Biochemist: The target's only phenylalanine sits in the site, ringed by the binder's aliphatic side chains. The target is a winged helix-turn-helix transcriptional regulator from Lacticaseibacillus: MAYSSAQQEALKEFKQDIGHLNALSNTNRQRLIMMLGAAKNNSGVKVSDLADAIGLSQPATSHHLKRLKDIGMVASRHEGNMIYYYLTLDDTIARLERLASALRRQTEEYETGESQDS

The starting minibinder has 70 residues in three helices: EEEEEEREKKRILKKLLDVVDELIDFFKDFRKGKPHPDYEAFAKALNSLPKDDDDDDGDFLEAVLEILEQ

Structure prediction before any mutation:
């Protein structure tokens, strides 16, 4: 059956995007994304400033930022002893768009998959 | 009853699709540098999804996975 390759691609995209969805369900990570989005992305934001703004320690804040970095929503750069974080939304949008396309295809397949008329 | 099960699977996938579409729009607004007018919509969409360590909501993602595996 040909549906296995399309289903495998949708399953692959969903498994990658479960991490995005779970990472975004945490209130502190939501606040970090909003702060990074409100800042100008050209300069990035230091971890110490993010930690102060959300009221967490720097190690806890870095843990959240690493989680977002691992899924491609933020990037970091080092300048001396400082670490700056900024949003990398192009990859995130592209991944979410692929997931939406795969889901849309699957929901349409449920509606039309039984009718294979000409 | 069998039709209800297929409707429920479709509802589950469409609910996730709606959330993903909202996230795409939200992030595109951020990329354009727009003010943050729709935090409530963003939070509402995300709060409808299972949490990382939440046993009560783990069934939603597993249901999506089962649907995609079939």
């Amino acid at each position: 059956m040909a549906y296995s390759s399309a289903q495998q691609e949708a399953l692959k995209e969903f498994k990658q995007d479960i991490g995005h969805l779970n990472a975004l369900s945490n209130t502190n990570r939501q606040r970090l994304i909003m702060m990074l989005g409100a800042a100008k992305n050209n300069s990035g934001v230091k971890v110490s400033d993010l930690a102060d703004a959300i009221g967490l320690s720097q190690p806890a804040t870095s843990h959240h930022l690493k989680r977002l970095k691992d899924i491609g929503m933020v990037a970091s750069r080092h300048e001396g002893n400082m670490i700056y974080y900024y949003l990398t939304l192009d990859d995130t949008i592209a991944r979410l768009e692929r997931l939406a396309s795969a889901l849309r295809r699957q929901t349409e397949e449920y509606e039309t998959g039984e009718s294979q008329d000409s | 009853e069998e039709e209800e099960e297929e409707r429920e699977k479709k509802r589950i996938l469409k609910k996730l699709l709606d959330v993903v579409d909202e996230l795409i729009d939200f992030f595109k607004d951020f990329r354009k540098g727009k003010p943050h007018p729709d935090y409530e919509a963003f939070a509402k969409a995300l709060n409808s999804l299972p949490k990382d360590d939440d046993d009560d909501d783990g069934d939603f993602l597993e249901a999506v996975l089962e649907i995609l595996e079939q």

Structural biologist: Every structure and outcome here comes from computation, not experiment. Each mutant is built on the reference, the best design so far, and compared with it. Changes are always in the binder, and the residues they touch are the target's.

Biochemist: What happens to binding with p.Glu6Arg, p.Lys10Ala and p.Pro50Ile? In helix 1, Glu6 has no steady partner and Lys10 forms a salt bridge with Glu111; loop residue Pro50 grazes Ser25.

Structural biologist: Predicted binding improves, and this becomes the reference. Arg6 lies against Tyr110 and Gly113, Ala10 still touches Glu111, and Ile50 settles on Ser25. Arginine may suit the target's acidic end better than glutamate, though no change is isolated.

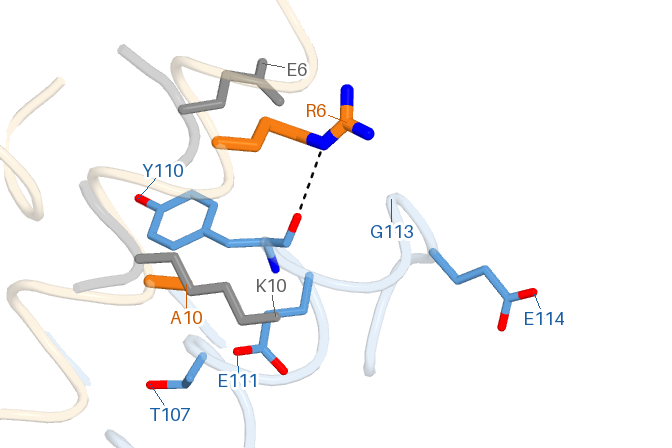
Changes p.Lys10Ala and p.Glu6Arg near target Tyr110, Glu111 and Gly113, with old side chains gray, new ones orange and target residues blue. The close-ups each come from a single predicted structure, whose polar contacts are dashed; the text counts only contacts that most of the models share.

Biochemist: Do p.Arg6Pro, p.Phe30Leu and p.Leu68Gln improve or worsen binding? Arg6 touches Tyr110 and Gly113, Phe30 meets Met34 and Gly37, and Leu68 in helix 3 contacts target Gln7, Ala10, Leu11 and that phenylalanine, Phe14.

Structural biologist: Neither; the prediction looks neutral, so the reference stands. Pro6 only brushes Tyr110 and Leu30 keeps just Gly37. Gln68 retains Phe14 and hydrogen-bonds to Gln106, perhaps offsetting the lost packing.

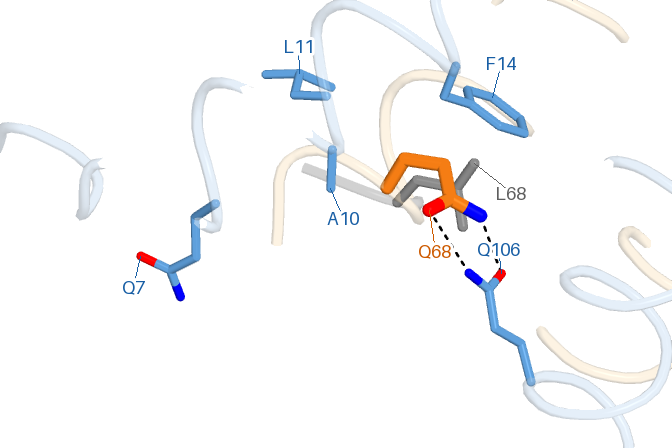
Change p.Leu68Gln near target Leu11, Phe14 and Gln106.

Biochemist: Would I regret ordering p.Tyr39Phe with p.Glu66Asp? Tyr39 in helix 2 rests on target Gln30, Arg31 and Met34; Glu66 has no lasting contact.

Structural biologist: Not really; predicted binding is about unchanged, and the reference stays. Phe39 keeps the same partners and Asp66 finds none, suggesting that the ring matters more than its hydroxyl.

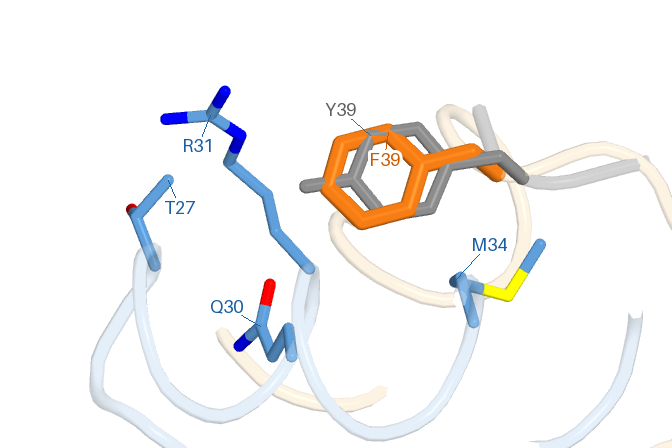
Change p.Tyr39Phe beside target Gln30, Arg31 and Met34.

Biochemist: Which direction does affinity move with p.Pro37Phe, p.Val64Asp and p.Glu69Gly? Loop residue Pro37 skims Met34, Val64 sits on Phe14, and Glu69 contacts Tyr3 and Leu11 while pairing with Lys15.

Structural biologist: Downward, in the prediction. Phe37 rests on Met34, but Asp64 leaves Phe14, and Gly69 loses the salt bridge and hardly reaches Tyr3 or Leu11. A carboxylate probably suits that aromatic surface poorly, and glycine may loosen the helix.

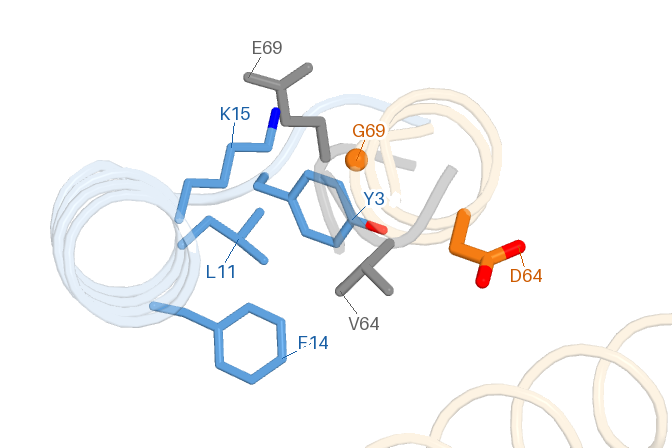
Changes p.Glu69Gly and p.Val64Asp near target Tyr3, Leu11, Phe14 and Lys15.

Biochemist: Does the mutant with p.Leu13Val, p.Leu46Val and p.Leu49Tyr hold on as well? Leu13 in helix 1 touches Gln106 and Tyr110; in helix 2, Leu46 touches Leu24 and Gln30, and Leu49 meets Leu21.

Structural biologist: Yes, about as well in the model, so the reference remains. Val13 shifts to Leu103, Val46 contacts Leu24 and Ser25, and Tyr49 has no steady partner. The valines plausibly preserve enough nonpolar packing.

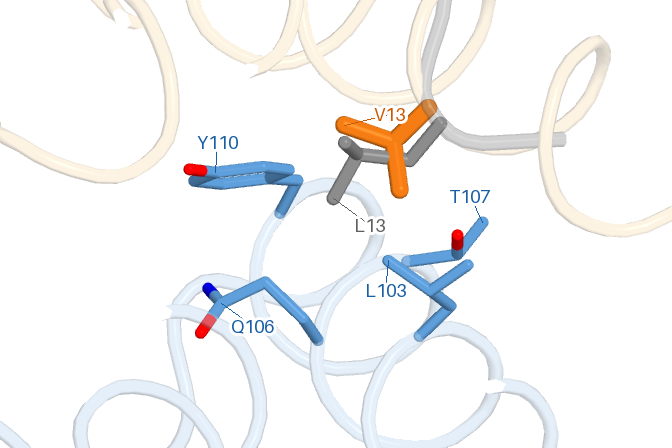
Change p.Leu13Val among target Leu103, Gln106 and Tyr110.

Biochemist: What is the expected affinity change for p.Leu13Ala with p.Val64Ile? Leu13 lies against Gln106 and Tyr110, and Val64 against Phe14.

Structural biologist: A predicted decrease. Ala13 reaches only Thr107, Ile64 loses steady contact, and binder Ile67 comes off Tyr110. Alanine may be too short to fill the leucine's space, but either change could be responsible.

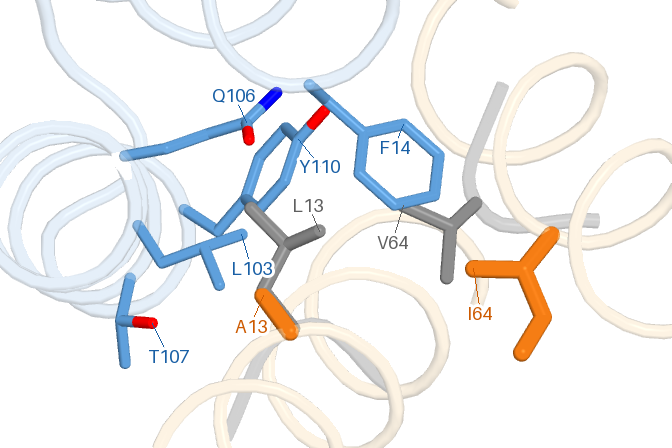
Changes p.Leu13Ala and p.Val64Ile with target Phe14, Gln106, Thr107 and Tyr110.

Biochemist: What happens if we go with p.Arg31Lys, p.Gly33Met and p.Leu65Ile? Binder Arg31 pairs with Asp90 and leans on Ile93, the loop backbone at Gly33 hydrogen-bonds to target Lys40, and Leu65 covers Phe14 and Lys15.

Structural biologist: Modelled binding gets weaker. Lys31 keeps the salt bridge but loses Ile93, Met33 trades the hydrogen bond for packing on Lys40, and Ile65 moves to Ile18. Conserving charge or greasiness seemingly isn't enough when the shape differs.

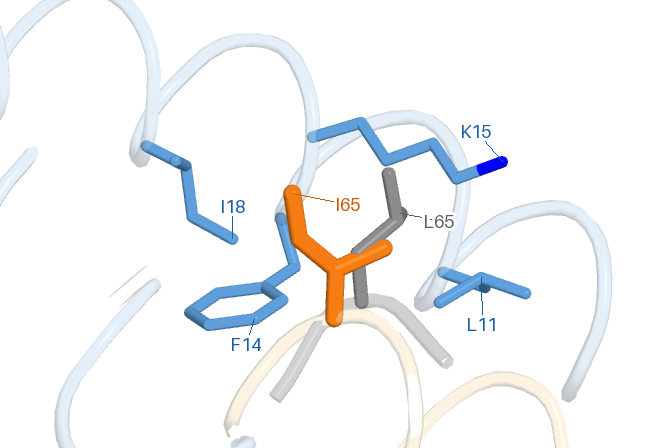
Change p.Leu65Ile near target Phe14, Lys15 and Ile18.

Biochemist: Can you tell me whether p.Leu13His with p.Pro37Leu improves or worsens binding? Leu13 has Gln106 and Tyr110 as partners, and Pro37 scarcely reaches Met34.

Structural biologist: It worsens predicted binding greatly. His13 keeps both partners and adds Leu103, while Leu37 remains marginal, so the local contacts don't explain it. Binder Leu49, Ile67 and Leu68 lose contacts, hinting that a polar ring disturbs the wider fit.

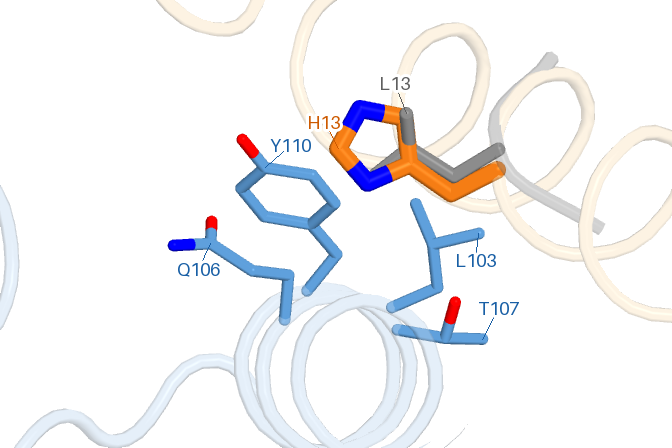
Change p.Leu13His beside target Leu103, Gln106 and Tyr110.

Biochemist: Is the mutant with p.Lys9Leu, p.Leu46Thr and p.Leu49Asn one I'd regret ordering? Lys9 lies on Tyr110, Leu46 on Leu24 and Gln30, and Leu49 on Leu21.

Structural biologist: Probably; computed binding gets worse. Leu9 keeps Tyr110, Thr46 hydrogen-bonds to Gln30 but leaves Leu24, and Asn49 has no lasting contact. Polar side chains likely make a poor cover for the target's leucines.

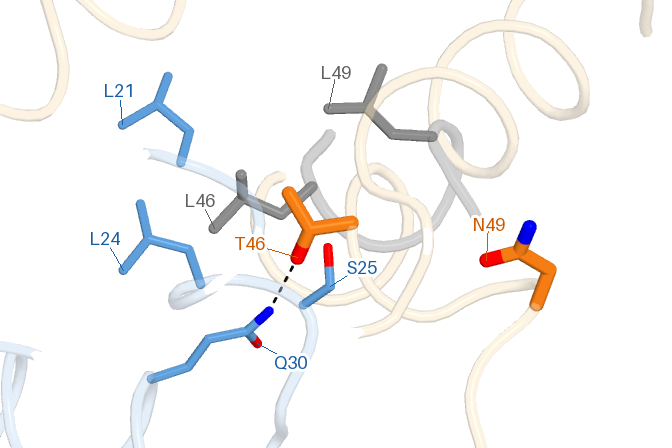
Changes p.Leu46Thr and p.Leu49Asn near target Leu21, Leu24 and Gln30.

Biochemist: Which way does affinity move with p.Leu13Ala and p.Pro37Val? Again, Leu13 starts on Gln106 and Tyr110, and Pro37 at the edge of Met34.

Structural biologist: Sharply downward, as predicted affinity goes. Ala13 only grazes Thr107, Val37 has no steady partner, and binder Tyr39 and Phe42 lose Gln30. Both alanine mutants suggest that position 13 needs bulk, although neither carries that change alone.

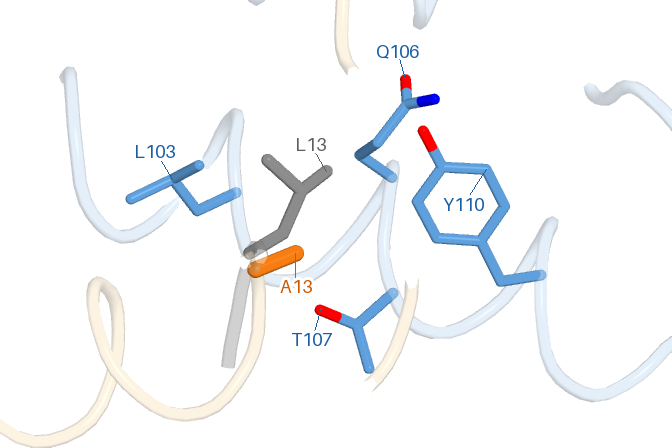
Change p.Leu13Ala among target Gln106, Thr107 and Tyr110.

Biochemist: With p.Lys14Pro, p.Val20Ala and p.Leu61Ile, does the binder hold on as before? Lys14 touches Thr107 and pairs with Glu111; Val20 sits among Leu96, Leu99 and Ala100; Leu61 covers Phe14, Ile18 and Leu21.

Structural biologist: No, it is predicted to hold on far less well. Pro14 loses the salt bridge, Ala20 keeps only Ala100, and Ile61 only Ile18. Binder Leu16 and Leu65 also leave Phe14. Proline probably distorts helix 1 while the other changes thin the hydrophobic packing.

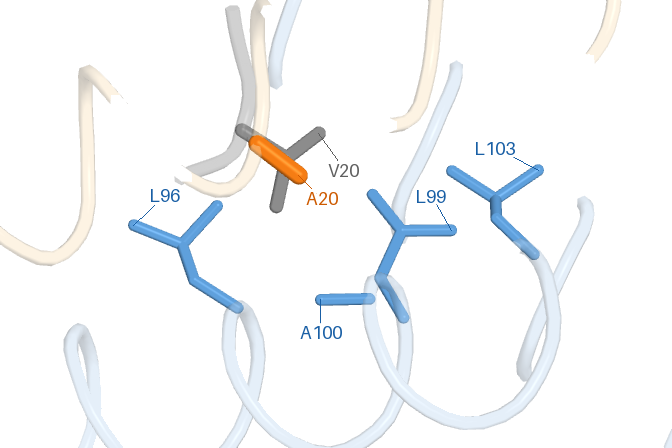
Change p.Val20Ala facing target Leu96, Leu99 and Ala100.

Biochemist: What affinity change is expected for p.Val20Ile, p.Leu23Ile and p.Glu69Asp? Val20 contacts Leu96, Leu99 and Ala100, Leu23 brushes Leu21 and Leu96, and Glu69 engages Tyr3, Leu11 and Lys15.

Structural biologist: None to speak of in the prediction, so the reference stays. Ile20 keeps Leu96 and Leu99, and Ile23 settles on Leu96. Asp69 loses Lys15 but adds a hydrogen bond to Tyr3. Small gains and losses may cancel.

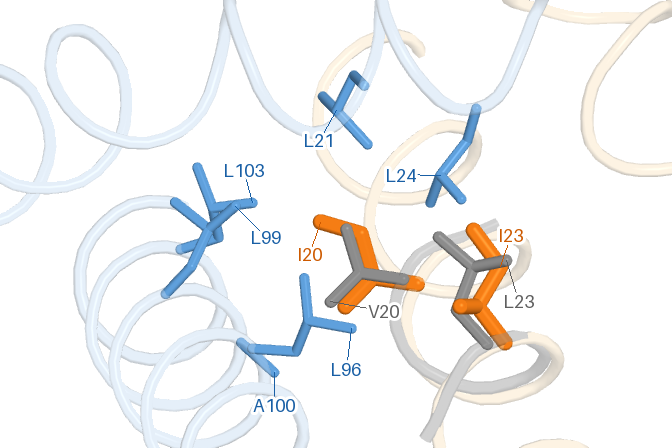
Changes p.Val20Ile and p.Leu23Ile near target Leu21, Leu96 and Leu99.

Biochemist: What happens to binding with p.Val64Ile and p.Leu68Tyr? Both old residues touch Phe14; Leu68 also meets target Ala10 and Leu11, with a backbone hydrogen bond to Gln7.

Structural biologist: It gets weaker in the model. Ile64 touches Phe14 and Ile18, Tyr68 keeps only Phe14, and binder Leu16 and Leu61 lose that ring. The larger side chains may crowd their neighbours off it.

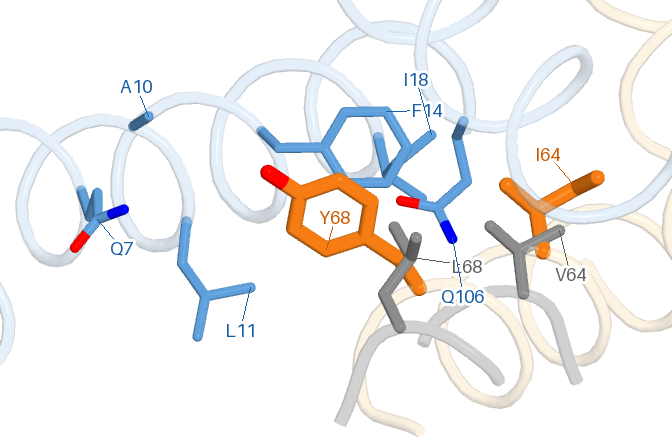
Changes p.Leu68Tyr and p.Val64Ile around target Leu11, Phe14 and Ile18.

Biochemist: Do p.Leu61Val and p.Glu69Met improve or worsen binding? Leu61 spans Phe14, Ile18 and Leu21; Glu69 touches Tyr3 and Leu11 and pairs with Lys15.

Structural biologist: They worsen predicted binding. Val61 keeps Phe14 and Ile18 but misses Leu21; Met69 keeps Tyr3 and Leu11 without the salt bridge. Shorter reach at 61 may matter more, since the Asp69 mutant loses that bridge at no evident cost.

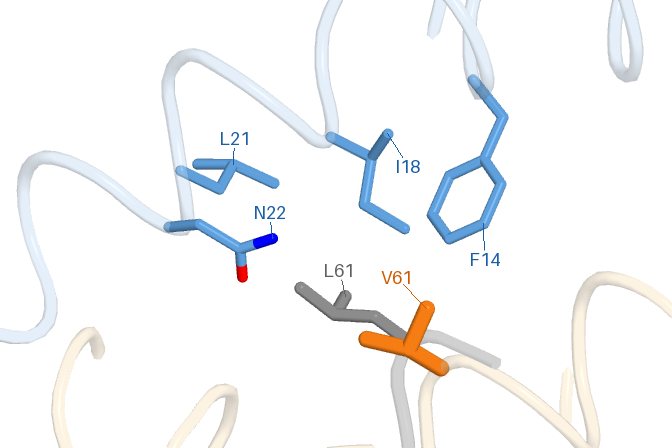
Change p.Leu61Val beside target Phe14, Ile18 and Leu21.

Biochemist: Would I regret ordering p.Phe27Tyr with p.Phe30Ile? Late in helix 1, Phe27 sits among Ile33, Leu89, Thr92, Ile93 and Leu96, and Phe30 touches Met34 and Gly37.

Structural biologist: No, predicted binding improves, and this becomes the reference. Tyr27 keeps most of that pocket, adds Met73 and hydrogen-bonds to His20, while Ile30 contacts Gly37 and Leu89. The hydroxyl plausibly satisfies a polar group in a greasy pocket, though Ile30 may contribute too.

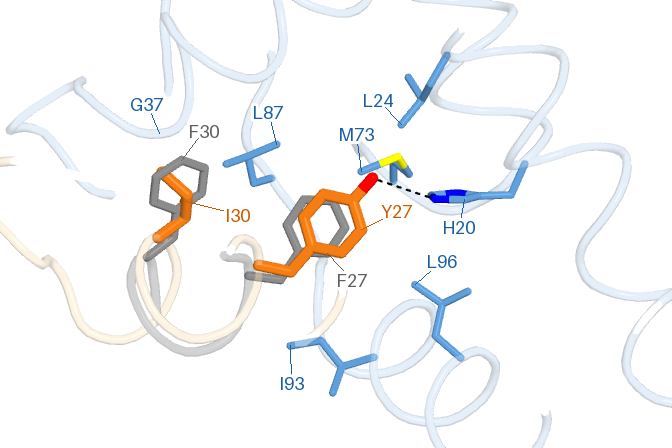
Changes p.Phe27Tyr and p.Phe30Ile among target His20, Gly37, Met73 and Ile93.

Biochemist: Which direction does affinity move with p.Glu5Arg and p.Leu17Phe? Glu5 has no steady partner, and Leu17 lies on Ala100, Leu103 and Arg104.

Structural biologist: Nowhere much; computed affinity stays put, as does the reference. Arg5 finds no partner and Phe17 keeps the leucine's. Binder Arg6 gains Gly113, while binder Asp21 loses its salt bridge to Arg104. The ring seems to fit without adding much.

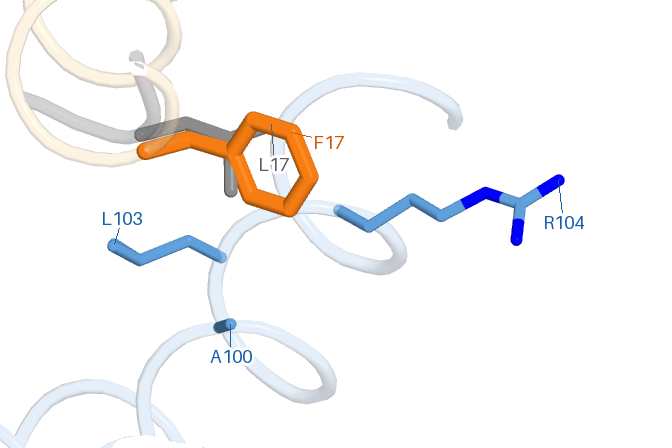
Change p.Leu17Phe against target Ala100, Leu103 and Arg104.

Biochemist: Which design is best overall?

Structural biologist: The one carrying p.Glu6Arg, p.Lys10Ala, p.Phe27Tyr, p.Phe30Ile and p.Pro50Ile. It is predicted to bind far better than the start, with a confidently modelled interface: EEEEERREKARILKKLLDVVDELIDFYKDIRKGKPHPDYEAFAKALNSLIKDDDDDDGDFLEAVLEILEQ

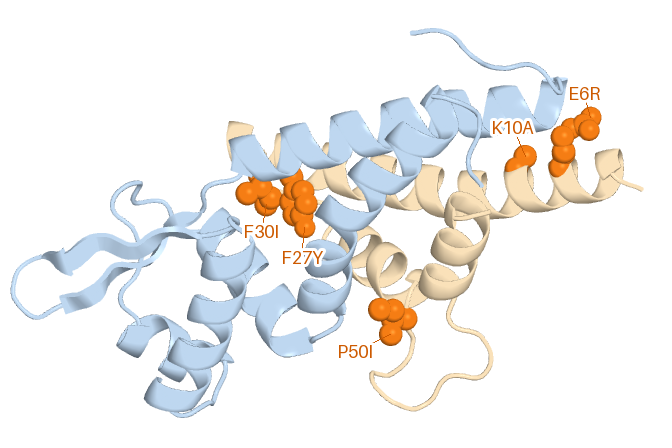
The final complex, with the target pale blue, the binder pale orange and side chains that differ from the start as orange spheres.

Biochemist: So what does this target want from a binder?

Structural biologist: The predictions favor a long hydrophobic stripe on helix 1: Leu13, Leu16, Leu17, Val20 and Ile24 along the target helix from Leu96 to Tyr110. At one end Arg6 meets Tyr110; at the other, Tyr27 fills the pocket and reaches His20, with Ile30 alongside. Binder Lys14, Asp21, Lys28 and Arg31 add flanking salt bridges. Target Phe14 is best surrounded by aliphatic Leu61, Val64, Leu65 and Leu68, while nonpolar residues at binder positions 46, 49 and 50 cover target Leu24, Leu21 and Ser25.

Because the changes come in groups, individual blame is an inference. Still, the predictions argue against alanine or histidine at 13, proline in the middle of helix 1, shrinking 20 or 61, small polar residues at 46 and 49 together, and added charge or bulk around target Phe14.